# Designing a minibinder for DNA polymerase III subunit chi

The target is DNA polymerase III subunit chi from an unclassified Oleiphilus.

Target sequence: MPRIDLYLLNEANFSEQIAFCCRLTEKALQQHSRIHIQTVDAIQNEALNSALWTFKLESFIPHSLGQNESESKTAPVIIDDKPLKSSLQKDDSLLILLRKQLPERLEDFSRLCLIIPNIEIEIQDARTLYKQLKSLGHEVHIHDLRKA

Starting binder: MVIEVEVEINGKLYRFKLHGVSEDSPIYVKSLKRFLKHKGLVKEDEDAERIAKEAFRLYFEKRQ

The two are predicted to dock like this:
Amino acid sequence: MPRIDLYLLNEANFSEQIAFCCRLTEKALQQHSRIHIQTVDAIQNEALNSALWTFKLESFIPHSLGQNESESKTAPVIIDDKPLKSSLQKDDSLLILLRKQLPERLEDFSRLCLIIPNIEIEIQDARTLYKQLKSLGHEVHIHDLRKA
Amino acid sequence: MVIEVEVEINGKLYRFKLHGVSEDSPIYVKSLKRFLKHKGLVKEDEDAERIAKEAFRLYFEKRQ
């Protein structure tokens, strides 16, 4: 079973969710050889693509869009709004979910991270996912970054 | 791991860091090309590709 980390952000906006995703990805590359980021749609794909090139002035994170299979085979980070391809799976891979739907095979990943903006409907959906994961026997680590 | 590459653009020397694996990968040239264009340091695709290829050629030659 993967380790599951759920991050509750203080900010109630999409841009901070993307920014947190970039920071998490950079840190996680110290411990994982492959990171998959599953986005909601093509618009979020482009927003994340742009952010990964620009979130630091003199550094960047090499990444591929998952529909480009040749680049994705060797990319440390893969971004996709489509279902994940089994041909791109590696042992010891991390999945970062920006969408609300869990993948069909959680066991394909060593770690799963969810990033939840401080928006009422997003928090409600996260509670539903939390209950589903707990009922399936997963250990869920909650990182509540919201300020009182 | 962090890889640091030196890039010469119009006589100016830049130093950029990237996160990657230790082995040579075709994604490095493509990623640096895209980064240079996105930052507006190089306008034309052919120029960005040529510059990126040279930067990584030099990087890997120094790893003897």

All structures and outcomes here come from computation, so the rankings reflect predictions rather than measured affinities.

## F to H at position 16

The binder's F16, on its second strand, rests against the target's E58. What happens with histidine there?

The variant ranks lower, and the starting design remains the running best. No reliable binding mode emerges, perhaps because this spot needs a more hydrophobic ring.

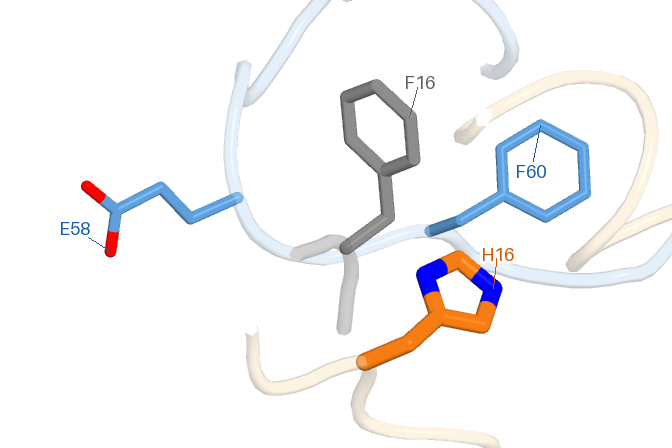
F to H at position 16 beside the target's E58 and F60, with the old side chain gray, the new one orange and target residues blue. In every panel, a dashed line is a polar contact in that particular model; a bond that most other predictions lack is treated as absent in the text.

## S to K at position 25

S25, in the binder's first helix, hydrogen-bonds to the target's T74. How does lysine compare?

It ranks higher and becomes the running best. K25 only grazes T74, so the contacts do not explain the gain.

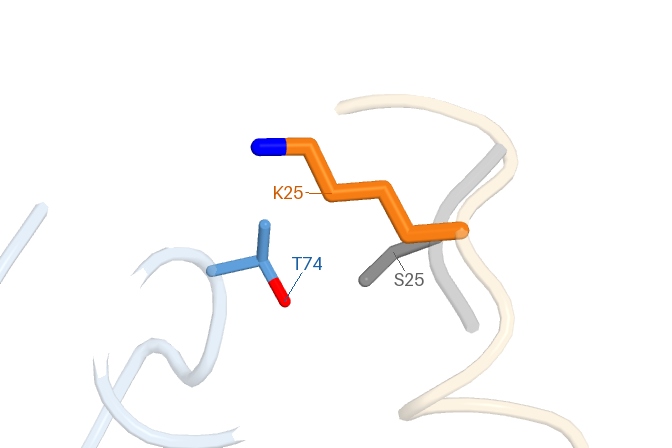
S to K at position 25, near the target's T74.

## H to E at position 19, F to K at position 35

The binder's H19 hydrogen-bonds to the target's E26, touches I61 and pairs backbones with F60. Its helical F35 lies against the target's W53 and F60. Can both positions take a charge?

The variant ranks far lower and is dropped, with no convincing complex predicted. Glutamate may repel the target's E26, and lysine may suit the aromatic patch poorly, but their effects cannot be separated.

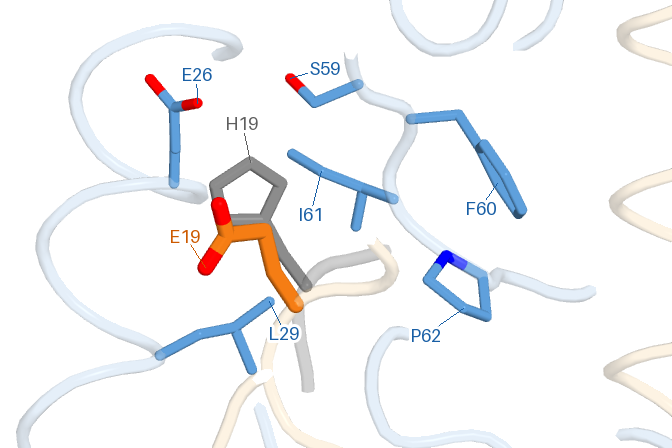
H to E at position 19, with the target's E26, F60, I61 and neighbors.

## S to A at position 31, K to Q at position 39

In the binder's helix, S31 touches the target's W53 and P62, while K39 touches L57 and hydrogen-bonds to the backbone of K56. What do these replacements do together?

The variant is predicted to bind far more tightly, and both are carried forward. A31 adds contact with the target's F60, and Q39 adds a hydrogen bond to the backbone of W53. The binder's F16 also reaches the target's F60, and its F35 reaches S59. A methyl group plausibly suits this nonpolar patch and an amide the exposed backbone, though this variant cannot divide the credit.

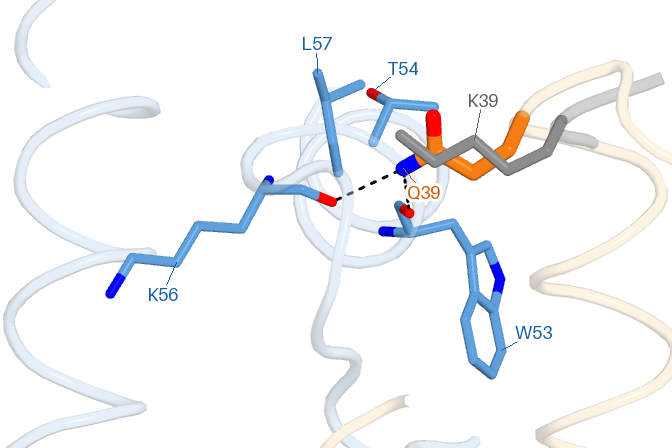
K to Q at position 39, with the target's W53, T54, K56 and L57.

## H to Y at position 19

The binder's H19 still hydrogen-bonds to the target's E26 and the backbone of F60. Would tyrosine serve?

It ranks far lower and is discarded. The model finds no dependable placement for the binder, possibly because the larger ring disturbs the backbone pairing.

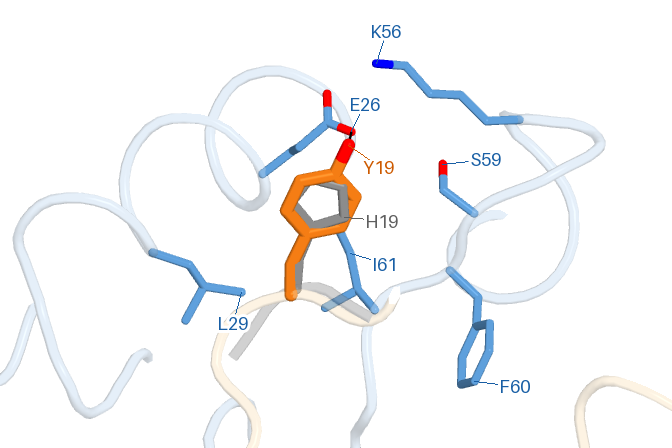
H to Y at position 19, among target residues including E26, L29 and F60.

## H to R at position 38

The binder's helical H38 leans on the target's W53. How does arginine fare?

Predicted binding is much weaker, so histidine stays. R38 still touches W53 and forms a salt bridge with the target's E46. However, the binder's F16 and A31 lose the target's F60, and its S22 loses a hydrogen bond to T74. The new bridge may draw the binder away from a better fit.

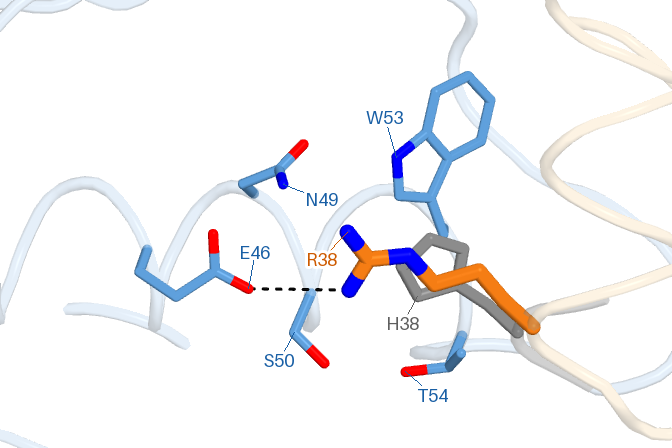
H to R at position 38, with the target's E46, W53 and nearby residues.

## R to K at position 15, L to M at position 18

On the binder's second strand, R15 brushes the target's E58, and L18 sits against F60 and P62. What follows from these conservative replacements?

The variant ranks higher and takes over as the running best. Both residues keep the same partners, while the binder's I27 gains contact with the target's T74. Flexible methionine may settle better against the two rings, but neither replacement is tested alone.

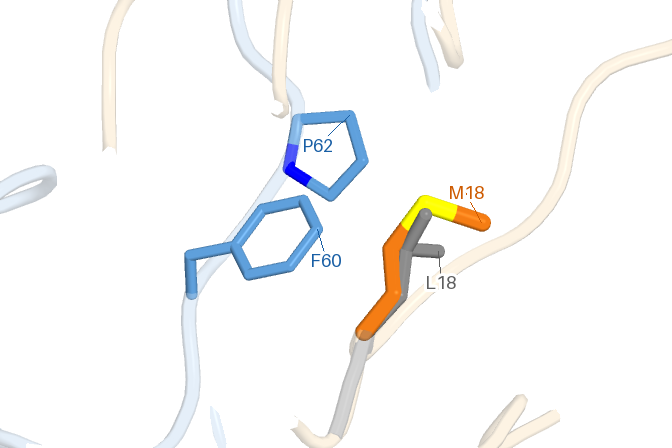
L to M at position 18, beside the target's F60 and P62.

## M to Y at position 18, G to I at position 20

The binder's M18 contacts the target's F60 and P62, and its loop residue G20 skims L29, P62 and P76. What does added bulk do?

This pair ranks far lower and is set aside. No credible complex forms in the prediction. Either side chain could crowd the target's P62, and the loop may need glycine's flexibility.

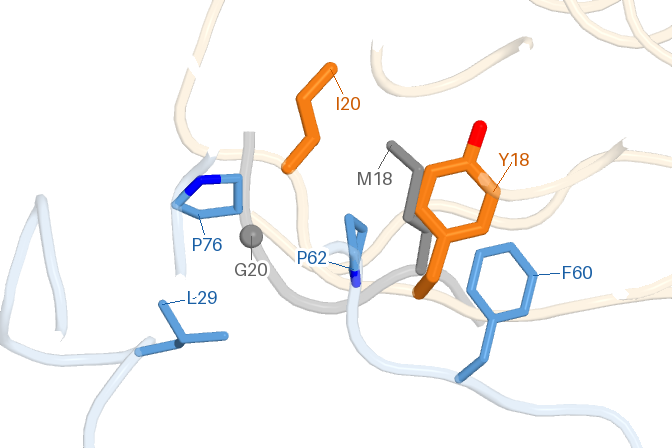
M to Y at position 18 and G to I at position 20, with the target's L29, F60, P62 and P76.

## Q to K at position 39

The binder's Q39 touches the target's L57 and hydrogen-bonds to the backbone of W53 and K56. What if lysine returns?

The variant is predicted to bind more weakly, so glutamine is retained. K39 keeps the target's K56 and L57 but bonds to the backbone of T54 instead of W53, and the binder's H19 regains a hydrogen bond to E26. This reversal isolates a benefit of glutamine, whose neutral amide probably fits this backbone better.

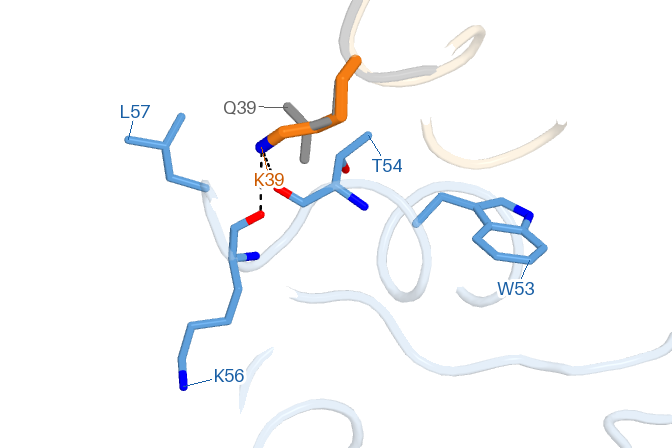
Q to K at position 39, alongside the target's W53, T54, K56 and L57.

## M to I at position 1

The binder's terminal M1 rests on the target's S33. Does isoleucine make a difference?

The ranking is about the same, and methionine stays. I1 leaves S33 and just brushes the target's L29, suggesting that this end contributes little.

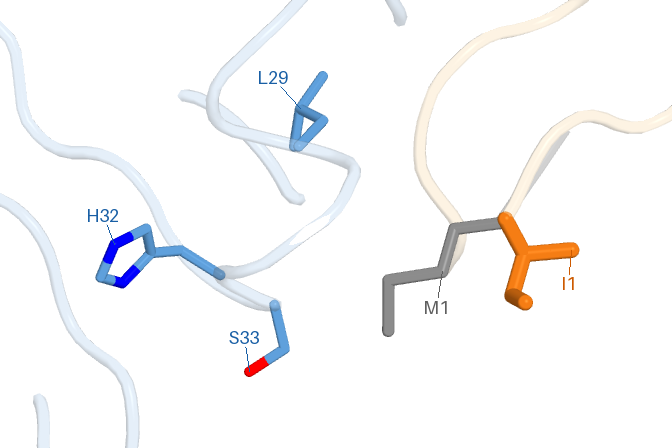
M to I at position 1, near the target's L29, H32 and S33.

## K to H at position 17

The binder's K17 forms backbone hydrogen bonds with the target's E58 and F60 and lies against S59. What changes with histidine?

The variant ranks about level and is not adopted. All these contacts persist, probably because the pairing relies on main-chain atoms.

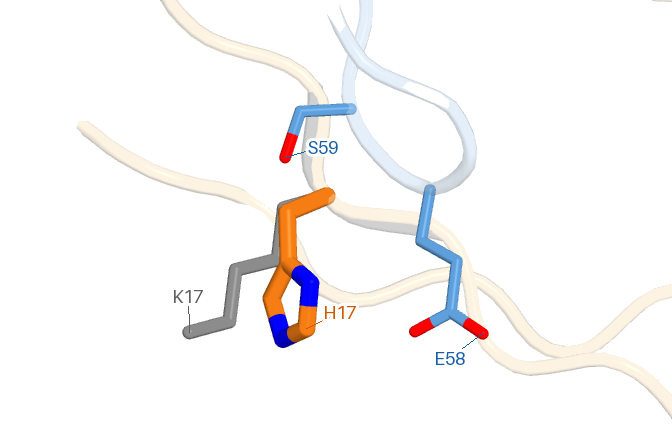
K to H at position 17, with the target's E58 and S59.

## K to Q at position 17, S to L at position 22

The binder's K17 pairs with the target's E58 and F60, while its loop residue S22 hydrogen-bonds to the backbone of T74. How do glutamine and leucine compare?

Together they rank lower, and neither is kept. Q17 preserves the pairing, but L22 touches T74 without the hydrogen bond. The binder's D24 and I27 stop packing against the target's T74, although its H19 regains the bond to E26. Position 22 is the likelier cause, though it is not isolated.

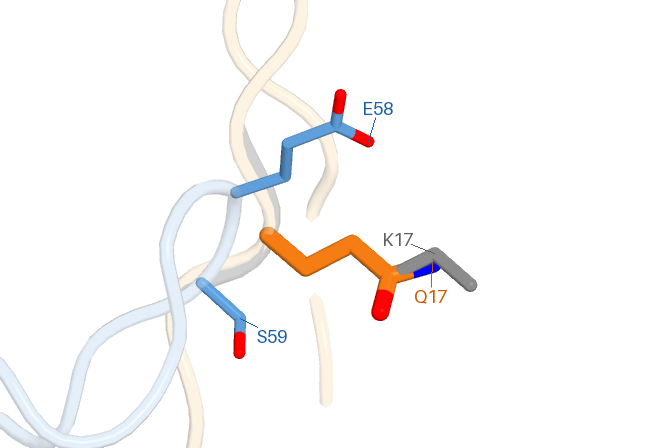
K to Q at position 17, beside the target's E58 and S59.

## F to Y at position 16, F to R at position 35

The binder's F16 touches the target's E58 and F60, and its F35 covers W53, S59 and F60. What is the effect of more polar side chains?

The variant ranks far lower, leaving the running best unchanged. Its position on the target is uncertain. Burying either a hydroxyl or a charge near the target's F60 could be costly.

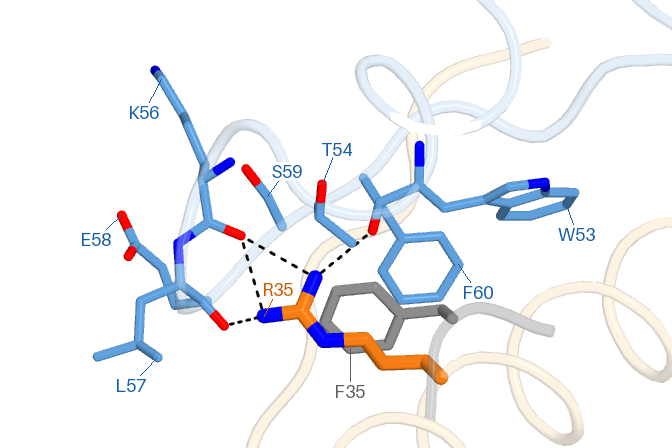
F to R at position 35, with the target's W53, F60 and surrounding loop.

## L to Q at position 32, F to W at position 35

From the binder's helix, L32 and F35 both contact the target's F60, with F35 also meeting W53 and S59. How do glutamine and tryptophan fit?

They rank far lower and are abandoned, giving no trustworthy model of the complex. Glutamine removes hydrophobic surface and tryptophan may be too large, so either could be responsible.

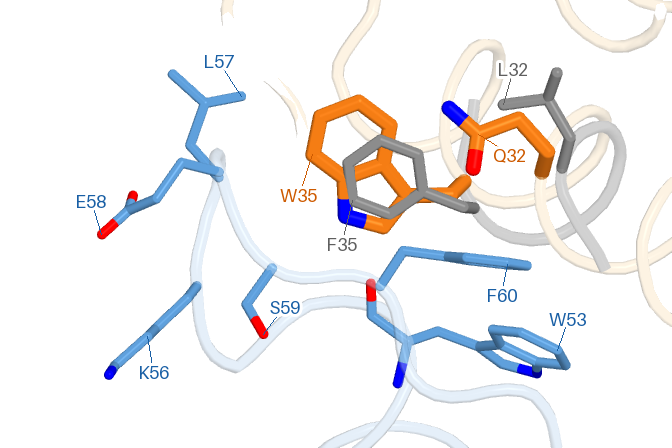
L to Q at position 32 and F to W at position 35, around target residues including W53 and F60.

## V to I at position 5

V5, on the binder's first strand, only just reaches the target's F60. Does an extra carbon matter?

The ranking hardly moves, and valine remains. I5 is just as marginal a contact, so it probably adds little packing.

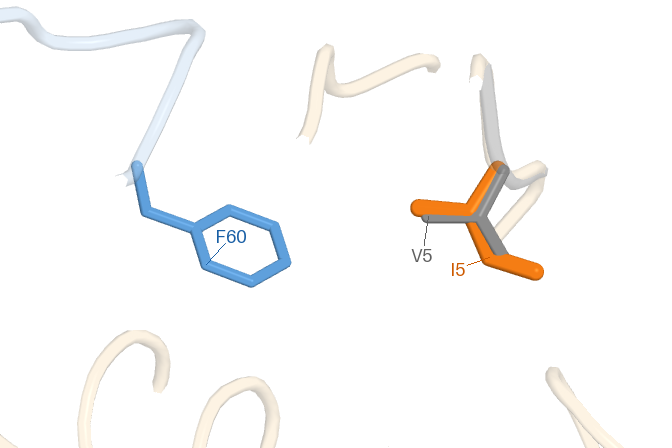
V to I at position 5, near the target's F60.

## F to K at position 16

The binder's F16 lies against the target's acidic E58 and aromatic F60. What does lysine do here?

It is predicted to bind far more weakly and is not carried forward. K16 forms a salt bridge with E58 but loses F60. The binder's H19 gains contacts with the target's E26 and I61, while its S22 and D24 lose their bonds to T74. As histidine suggested, hydrophobic packing seems to matter more here than polar pairing.

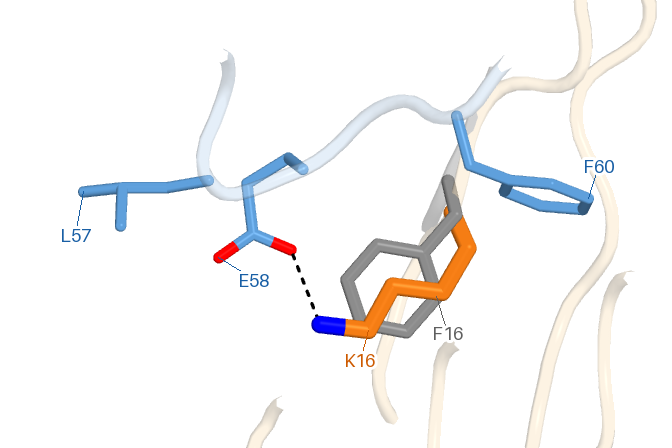
F to K at position 16, with the target's L57, E58 and F60.

## K to Y at position 17

The binder's K17 pairs backbones with the target's E58 and F60 and touches S59. How does tyrosine perform?

It ranks much the same, so lysine stays. Y17 keeps these contacts and adds packing against the target's E58, again suggesting that the backbone matters most.

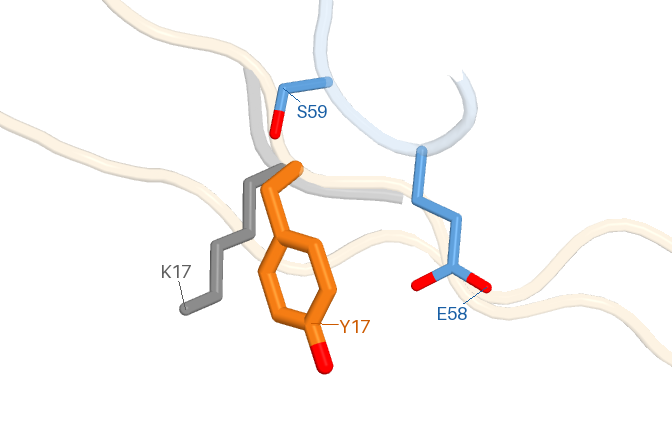
K to Y at position 17, next to the target's E58 and S59.

## What this target wants from a binder

The best design ranks far higher than the start and has a confidently predicted interface. It carries R to K at position 15, L to M at position 18, S to K at position 25, S to A at position 31 and K to Q at position 39.

Final binder: MVIEVEVEINGKLYKFKMHGVSEDKPIYVKALKRFLKHQGLVKEDEDAERIAKEAFRLYFEKRQ

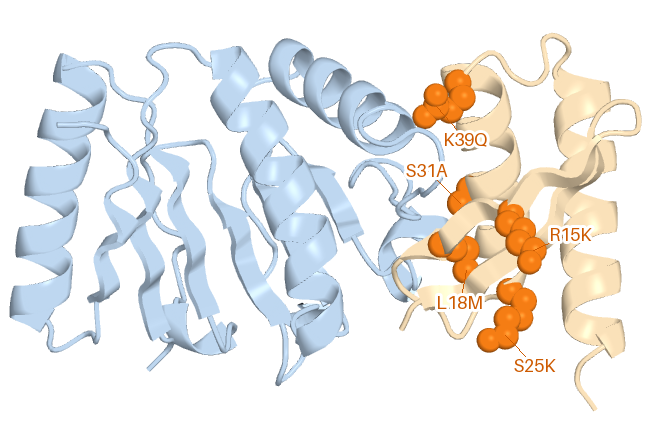
The final complex, with the target pale blue, the binder pale orange and side chains that differ from the start as orange spheres.

The predictions favor hydrophobic cover over the target's W53, F60 and P62. The binder supplies it with aromatic F16 and F35, aliphatic M18 and L32, and small A31, although only position 16 is tested alone. Beside this patch, binder positions 17 and 19 pair with the target's backbone at E58 and F60. Position 17 accepts lysine, histidine or tyrosine, whereas position 19 fares best with histidine.

At the edges, the predictions favor the binder's H38 against the target's W53, neutral Q39 against its backbone, and K25 for unclear reasons. The binder's S22 and D24 hydrogen-bond to the target's T74, and its K30 and R34 form salt bridges with E71, though these bridges are never tested.

The rankings argue against polar or charged replacements in the hydrophobic patch, added bulk at binder positions 18 to 20, and salt bridges gained at the expense of packing on the target's F60.